# Side-chain swaps in a nanobody designed against a Microbacteriaceae AMP-binding enzyme

The target was an AMP-binding enzyme from Microbacteriaceae, possibly a single domain of it, and the site spanned helices, strands and loops. All structures and binding effects described here were computed, not measured.

Target sequence: MERALASLPGCEACCAVALPDSKLGSIVAVVVEGDADALPTKAQMLGHLRAHLAPQFVPHRLYRAQLLPRTAGGKIRRAAVLDLVTAGEAVRL

Starting nanobody (VHH), numbered sequentially: QVQLQESGGGLVQPGGSLRLSCIASGRTSSIYAAGWFRQVPGKERTFVSGIQFNDGSLYYVNSVKGRFTISRDRAKNTVYLQMNSLKPEDTAVYYCAALDLSTVEIYWGQGTQVTVSS

Structure prediction before any mutation:
Amino acid sequence: MERALASLPGCEACCAVALPDSKLGSIVAVVVEGDADALPTKAQMLGHLRAHLAPQFVPHRLYRAQLLPRTAGGKIRRAAVLDLVTAGEAVRL
Amino acid sequence: QVQLQESGGGLVQPGGSLRLSCIASGRTSSIYAAGWFRQVPGKERTFVSGIQFNDGSLYYVNSVKGRFTISRDRAKNTVYLQMNSLKPEDTAVYYCAALDLSTVEIYWGQGTQVTVSS
């Protein structure tokens, strides 16, 4: 799903995370790196995901953050992105 | 890691039935969703049917609605695709895929051939 969203210009840096949910137990969210005015709209992101993913794999939620945490080698650290979201430091779209 | 193994493919006449099985092994307790895809040589893999384990939602491509049924057996870590009223255009390699929450990655099986021919 990260590759599906990353093919939309402006969303090249993103990370999928699993979040707890009171109704569903867990949900999948994607956090995209960028400023609100530089990113596609929520509707454009969802439309792109639905066009490129099977319906059971479409994430329930989208977030943005100015910077996603990375290793020294440039790999996005999924656990650190999850911490970012649970701490309320990412913007829910 | 999750490993997926498809079975149940074969040769069948038009109007016939097959049941595909997808058995998951490894760390299966965190599988969130699964589904079936199919590929004809020279074309991209296309969606057939899916199931989301959290809410029980079922999904089908329009061309198989009413003919195919996806289901699962939680105890056996198995997802099924019951294929009825098979048509020559259903001929493909069928792949199982599952989304694992622990890695947030989609894992694929090796595929099973389904051939519908008189």

On the target, helices supplied P55, Q56, F57 and R78, strands supplied A16 to A18 and S26 to V28, and loops supplied L24, A54 and H60. Each step altered the template, meaning the best binder up to that point.

## Step 1: G50E

Binder G50, in CDR2, grazed target Q56. With glutamate there, the nanobody was predicted to bind far worse. No reliable pose emerged, suggesting too little room for the side chain.

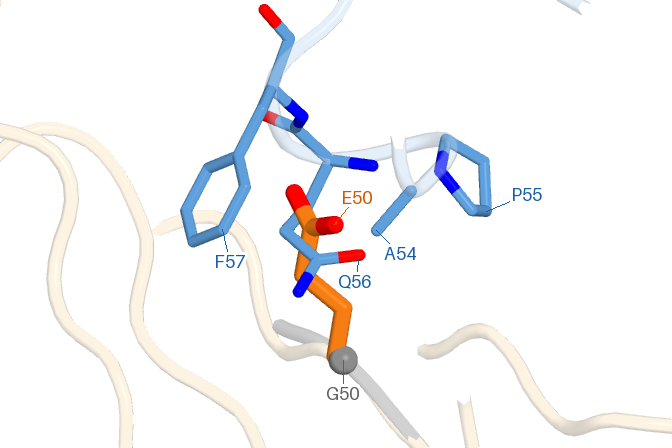
G50E overlaid on the earlier pose near target A54 to F57, with the old side chain gray, the new orange and target residues blue. These views use one predicted model apiece and draw its polar contacts as dashes; a bond that most other predictions lack is treated as absent in the text.

## Step 2: L101F

In CDR3, L101 rested against target A18. The swap to phenylalanine was computed to be unfavorable. The ring still met A18, but binder A97 lost target F57 and binder V104 lost target V17, so its bulk may have shifted the loop.

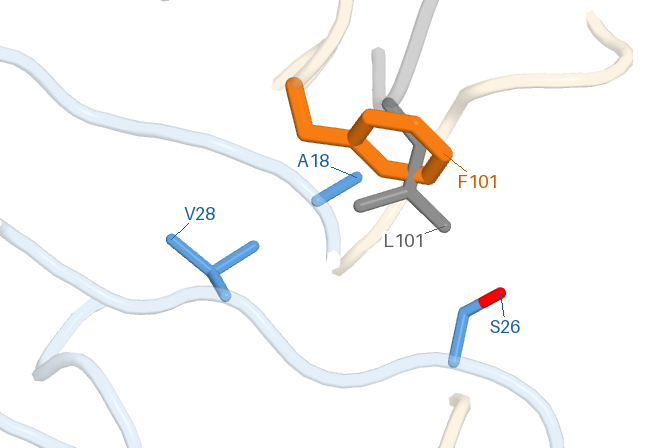
L101F beside target A18, S26 and V28.

## Step 3: V104F

V104 of CDR3 lay against target A16, V17 and R78. The phenylalanine variant was predicted to bind better and became the template. F104 kept those partners and reached target A18 and V28, probably covering the nonpolar strand surface more fully. Binder E105 gained a salt bridge to target R3, although binder Y32, A97 and L101 each lost some packing.

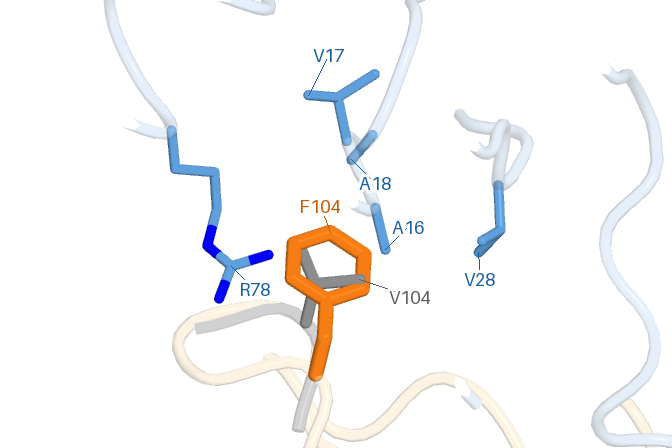
V104F among target A16, V17, A18, V28 and R78.

## Step 4: N54A

N54, in CDR2, hydrogen-bonded to the backbone of target L24 and S26. Alanine left predicted binding about the same and was not kept. It only brushed those residues, while binder Y32 regained target I27, which may have offset the lost bonds.

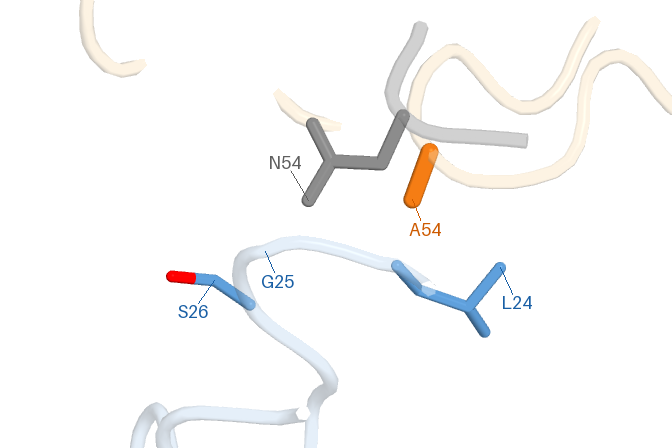
N54A near target L24, G25 and S26.

## Step 5: Y32F and A33S

In CDR1, Y32 contacted target V28 and H60, hydrogen-bonding to the latter, and A33 sat against target Q56 and F57. Together the swaps were computed to be favorable, and both entered the template.

F32 spread across target S26, I27, V28 and H60, while S33 kept alanine's packing and added a hydrogen bond to the Q56 backbone. Binder Q52 also bonded to that backbone, and binder A97 and L99 picked up target F57 and M1, respectively. Bonds from binder A34 to target Q56 and binder N54 to target L24 disappeared. Broader ring packing or the serine hydroxyl could explain the gain, but neither was isolated.

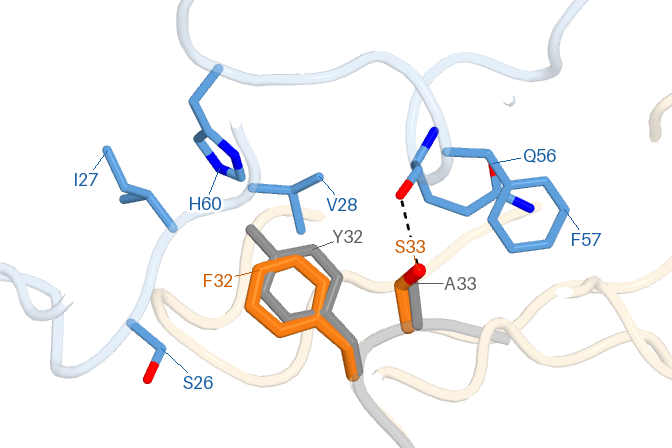
Y32F and A33S with target S26 to V28, Q56, F57 and H60.

## Step 6: A97V and A98D

At the base of CDR3, A97 packed against target F57, which A98 only skimmed. This pair was predicted to bind worse. The new residues made similar contacts and binder A34 recovered its bond to target Q56, but binder F37 lost F57 and binder Q52 lost its bond to target H60. Crowding by valine or a poorly solvated aspartate may have been responsible.

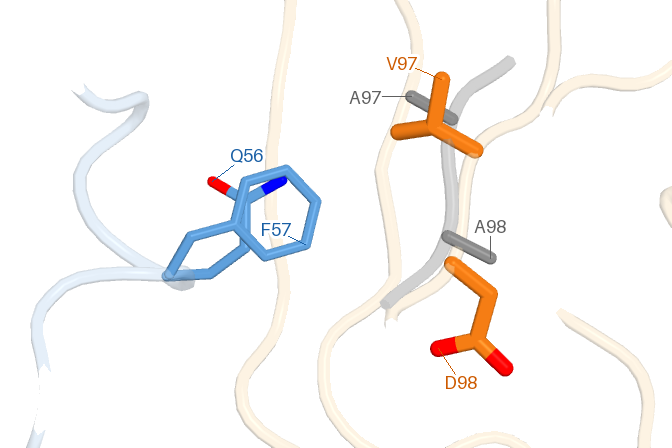
A97V and A98D near target Q56 and F57.

## Step 7: N54D and L101F

Binder N54 now lay against target L24 and hydrogen-bonded to H60 and the S26 backbone, while binder L101 scarcely reached target A18 and V28. The combination was computed to be strongly unfavorable. F101 packed against A18, but D54 kept only glancing contacts, and binder Q52, A97 and L99 lost the interactions gained in step 5. L101F had been unfavorable alone, so the new charge need not explain the whole loss.

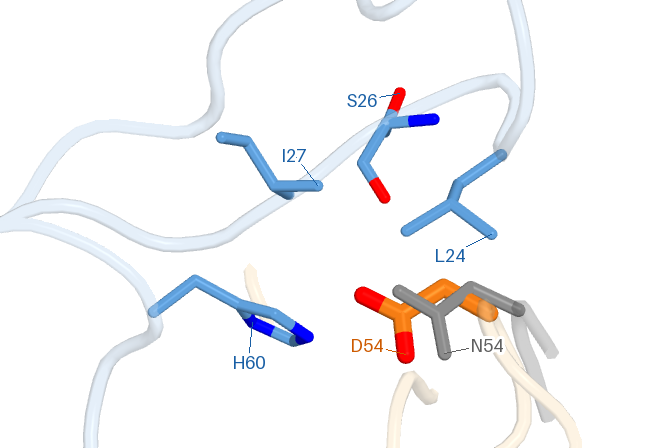
N54D near target L24, S26, I27 and H60.

## Step 8: N54G

Glycine removed the binder side chain that met target L24, S26 and H60. The variant was predicted to bind worse. G54 merely grazed L24, and binder F32 lost target S26. Since alanine had been tolerated earlier, glycine may have loosened the loop, or the amide may have mattered more in this template.

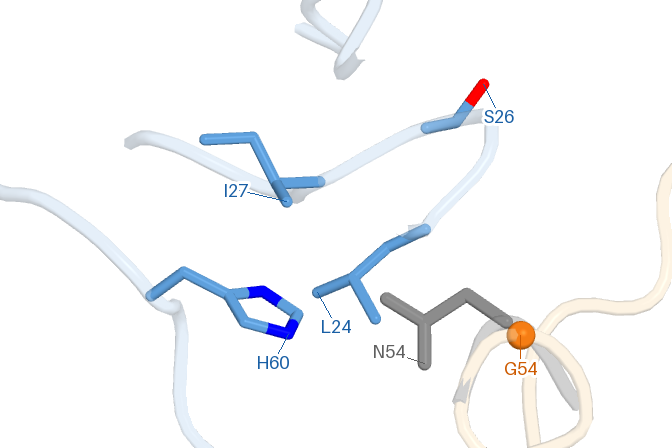
N54G beside target L24, S26, I27 and H60.

## Step 9: N54T

Threonine replaced the same asparagine, the partner of target L24, S26 and H60. This swap was computed to be unfavorable. T54 retained L24 packing without the hydrogen bonds, binder F32 lost S26, and binder Q52 lost its bond to target Q56. The shorter, branched side chain probably could not reproduce the amide's geometry.

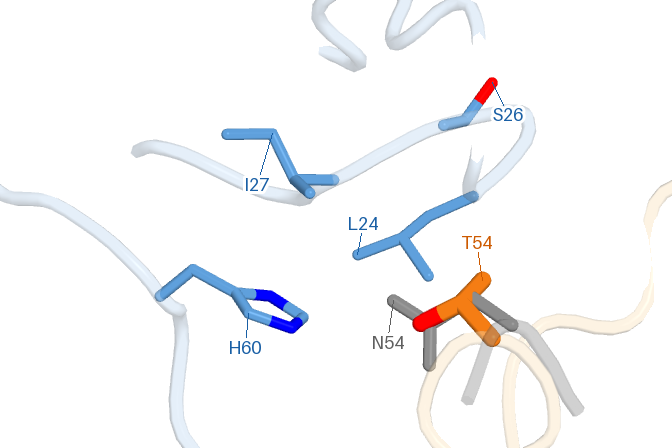
N54T with target L24, S26, I27 and H60.

## Step 10: S33R and I106L

Binder S33 bonded to the target Q56 backbone and packed against Q56 and F57, while I106 of CDR3 also met F57. The double variant was predicted to bind much worse. It could not be placed with confidence. Arginine plausibly overfilled serine's space, though leucine may have contributed.

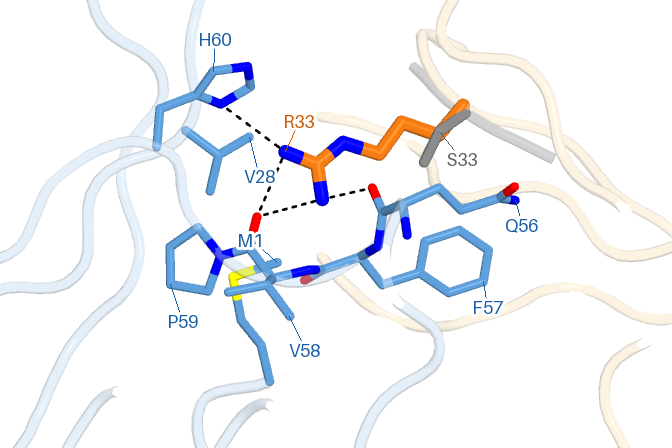
S33R among target M1, V28 and Q56 to H60.

## Step 11: I51H

I51, in CDR2, made only marginal contact with target Q56. Histidine was computed to be roughly neutral, and the template stood. H51 was equally peripheral, suggesting that this side chain faced away from the site.

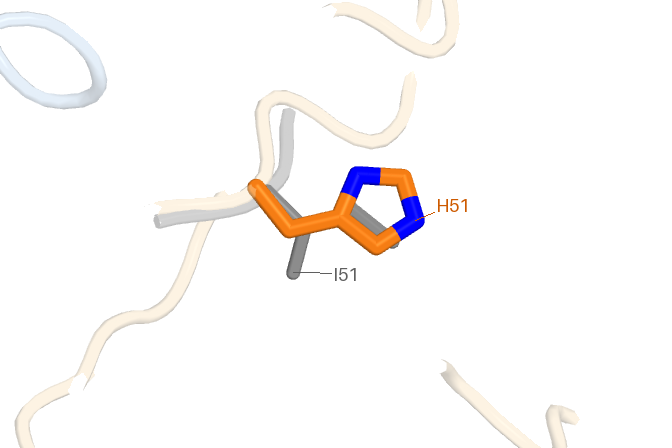
I51H, with no target residue close enough to be drawn.

## Step 12: G50T

Threonine added a branched side chain at binder G50, on the fringe of target Q56. The swap was computed to be highly unfavorable. As with glutamate, no dependable pose was found, pointing to size more than charge as the obstacle.

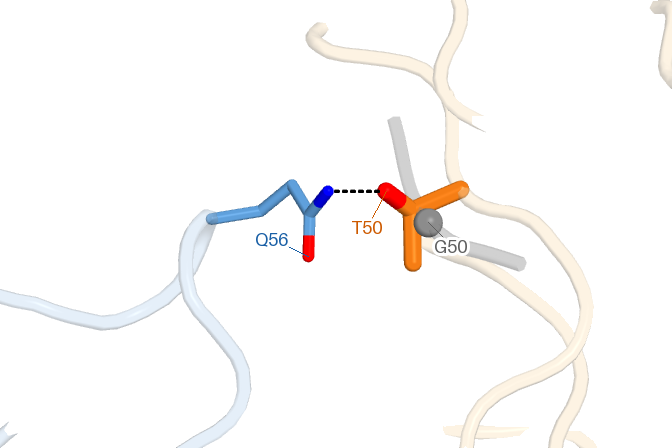
G50T next to target Q56.

## Step 13: Q52D

Q52 of CDR2 packed against target Q56 and hydrogen-bonded to its backbone and to target H60. With aspartate, the design was predicted to bind worse. Only the H60 bond survived, so the short, charged side chain probably left Q56 poorly covered.

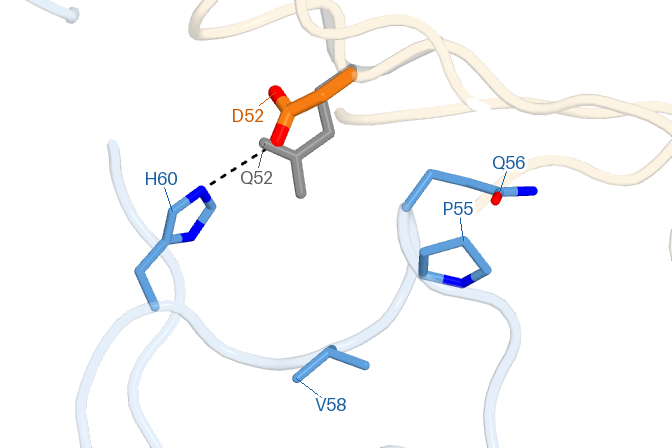
Q52D near target P55, Q56, V58 and H60.

## Step 14: S33E and N54I

Binder S33 hydrogen-bonded to target Q56, and binder N54 to target S26 and H60. Swapping both was computed to be very unfavorable. E33 still lay against target Q56 and F57, and I54 met target L24, I27 and H60, but those bonds vanished. Binder Q52 also lost its bond to Q56, and binder D55 its packing against L24. Burying a charge or leaving polar groups unpaired could account for the result.

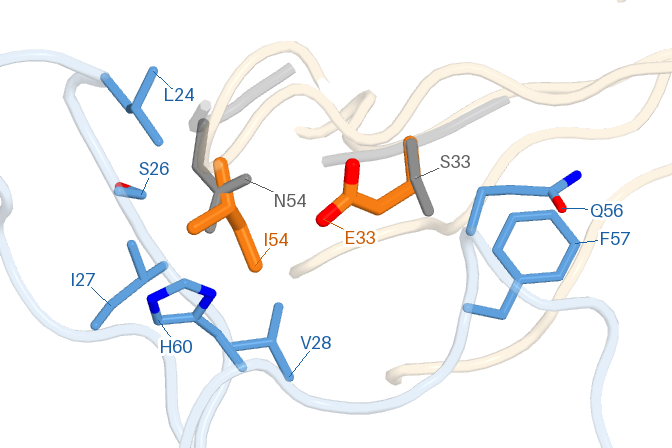
S33E and N54I near target L24, I27, Q56, F57 and H60, with the old binder overlaid on the new pose.

## Step 15: L99F and L101F

In CDR3, L99 contacted target M1 and F57, and L101 skimmed target A18 and V28. The doubly aromatic variant was predicted to bind far worse. F99 kept its partners and F101 met A18, but binder F104 lost V28 and binder D55 lost target L24. The added rings may have crowded F104.

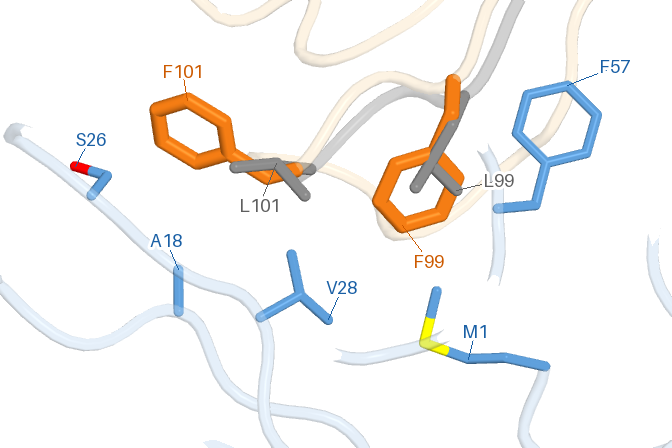
L99F and L101F with target M1, A18, S26, V28 and F57.

## Step 16: Q52W

Tryptophan replaced binder Q52, which bridged target Q56 and H60. The change was computed to be strongly unfavorable. No trustworthy pose resulted, probably because the indole was too large for the gap.

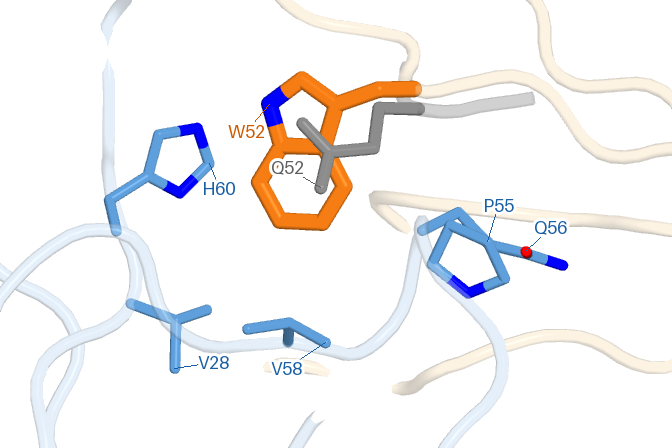
Q52W among target V28, P55, Q56, V58 and H60.

## Step 17: Q52I and D55G

In CDR2, Q52 hydrogen-bonded to target Q56 and H60, and D55 leaned on target L24. This variant was predicted to bind better, and both swaps were carried forward.

I52 gave up the bonds but packed against both L24 and Q56, while G55 only brushed target K23 and L24. Binder N54 moved its bond from the backbone of target S26 to that of L24, and binder F32 lost S26. Isoleucine may have suited the nonpolar L24, and glycine may have eased the CDR2 turn, but their effects were not separated.

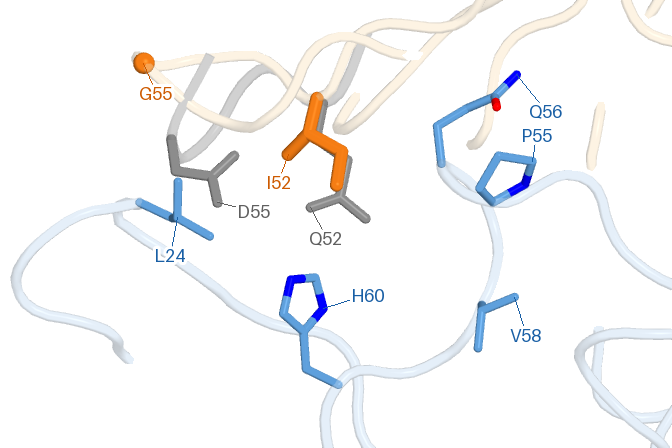
Q52I and D55G near target L24, P55, Q56, V58 and H60.

## Step 18: A34H

A34, in CDR1, lightly touched target Q56 and F57. Histidine was computed to be unfavorable and was not retained. H34 gained a backbone hydrogen bond to Q56, so the contacts did not explain the result.

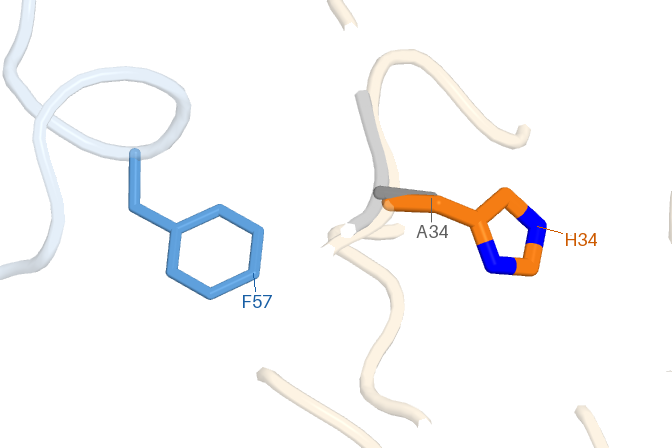
A34H beside target F57.

## The final design and what the predictions favored

The best design came from step 17 and carried Y32F, A33S, Q52I, D55G and V104F. It had a confidently modelled interface and was predicted to bind far better than the starting nanobody.

Final sequence: QVQLQESGGGLVQPGGSLRLSCIASGRTSSIFSAGWFRQVPGKERTFVSGIIFNGGSLYYVNSVKGRFTISRDRAKNTVYLQMNSLKPEDTAVYYCAALDLSTFEIYWGQGTQVTVSS

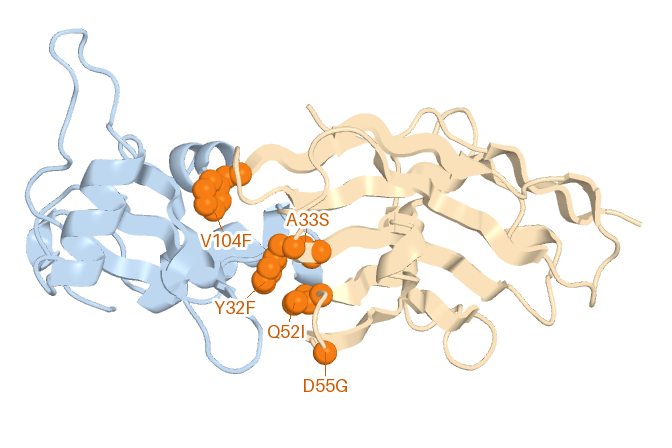
The final complex, with the target pale blue, the binder pale orange and side chains that differ from the start as orange spheres.

The predictions favored a largely nonpolar cradle around target A54 to F57, built from binder F37, F47, Y59, A97, L99 and I106. An aromatic ring at binder position 104 covered the target strands, with neighboring E105 paired to target R3. In CDR1, phenylalanine at 32 together with a small hydrogen-bonding residue at 33 suited target I27, V28, H60 and Q56. In CDR2, isoleucine at 52 together with glycine at 55 was preferred near target L24, and no tested replacement improved on asparagine at 54.

The predictions argued against side chains at binder position 50, aspartate or tryptophan at 52, histidine at 34 and phenylalanine at 101. Long, charged residues at 33, and added bulk or charge at 97 to 99, were also disfavored, although these were tested only in combination.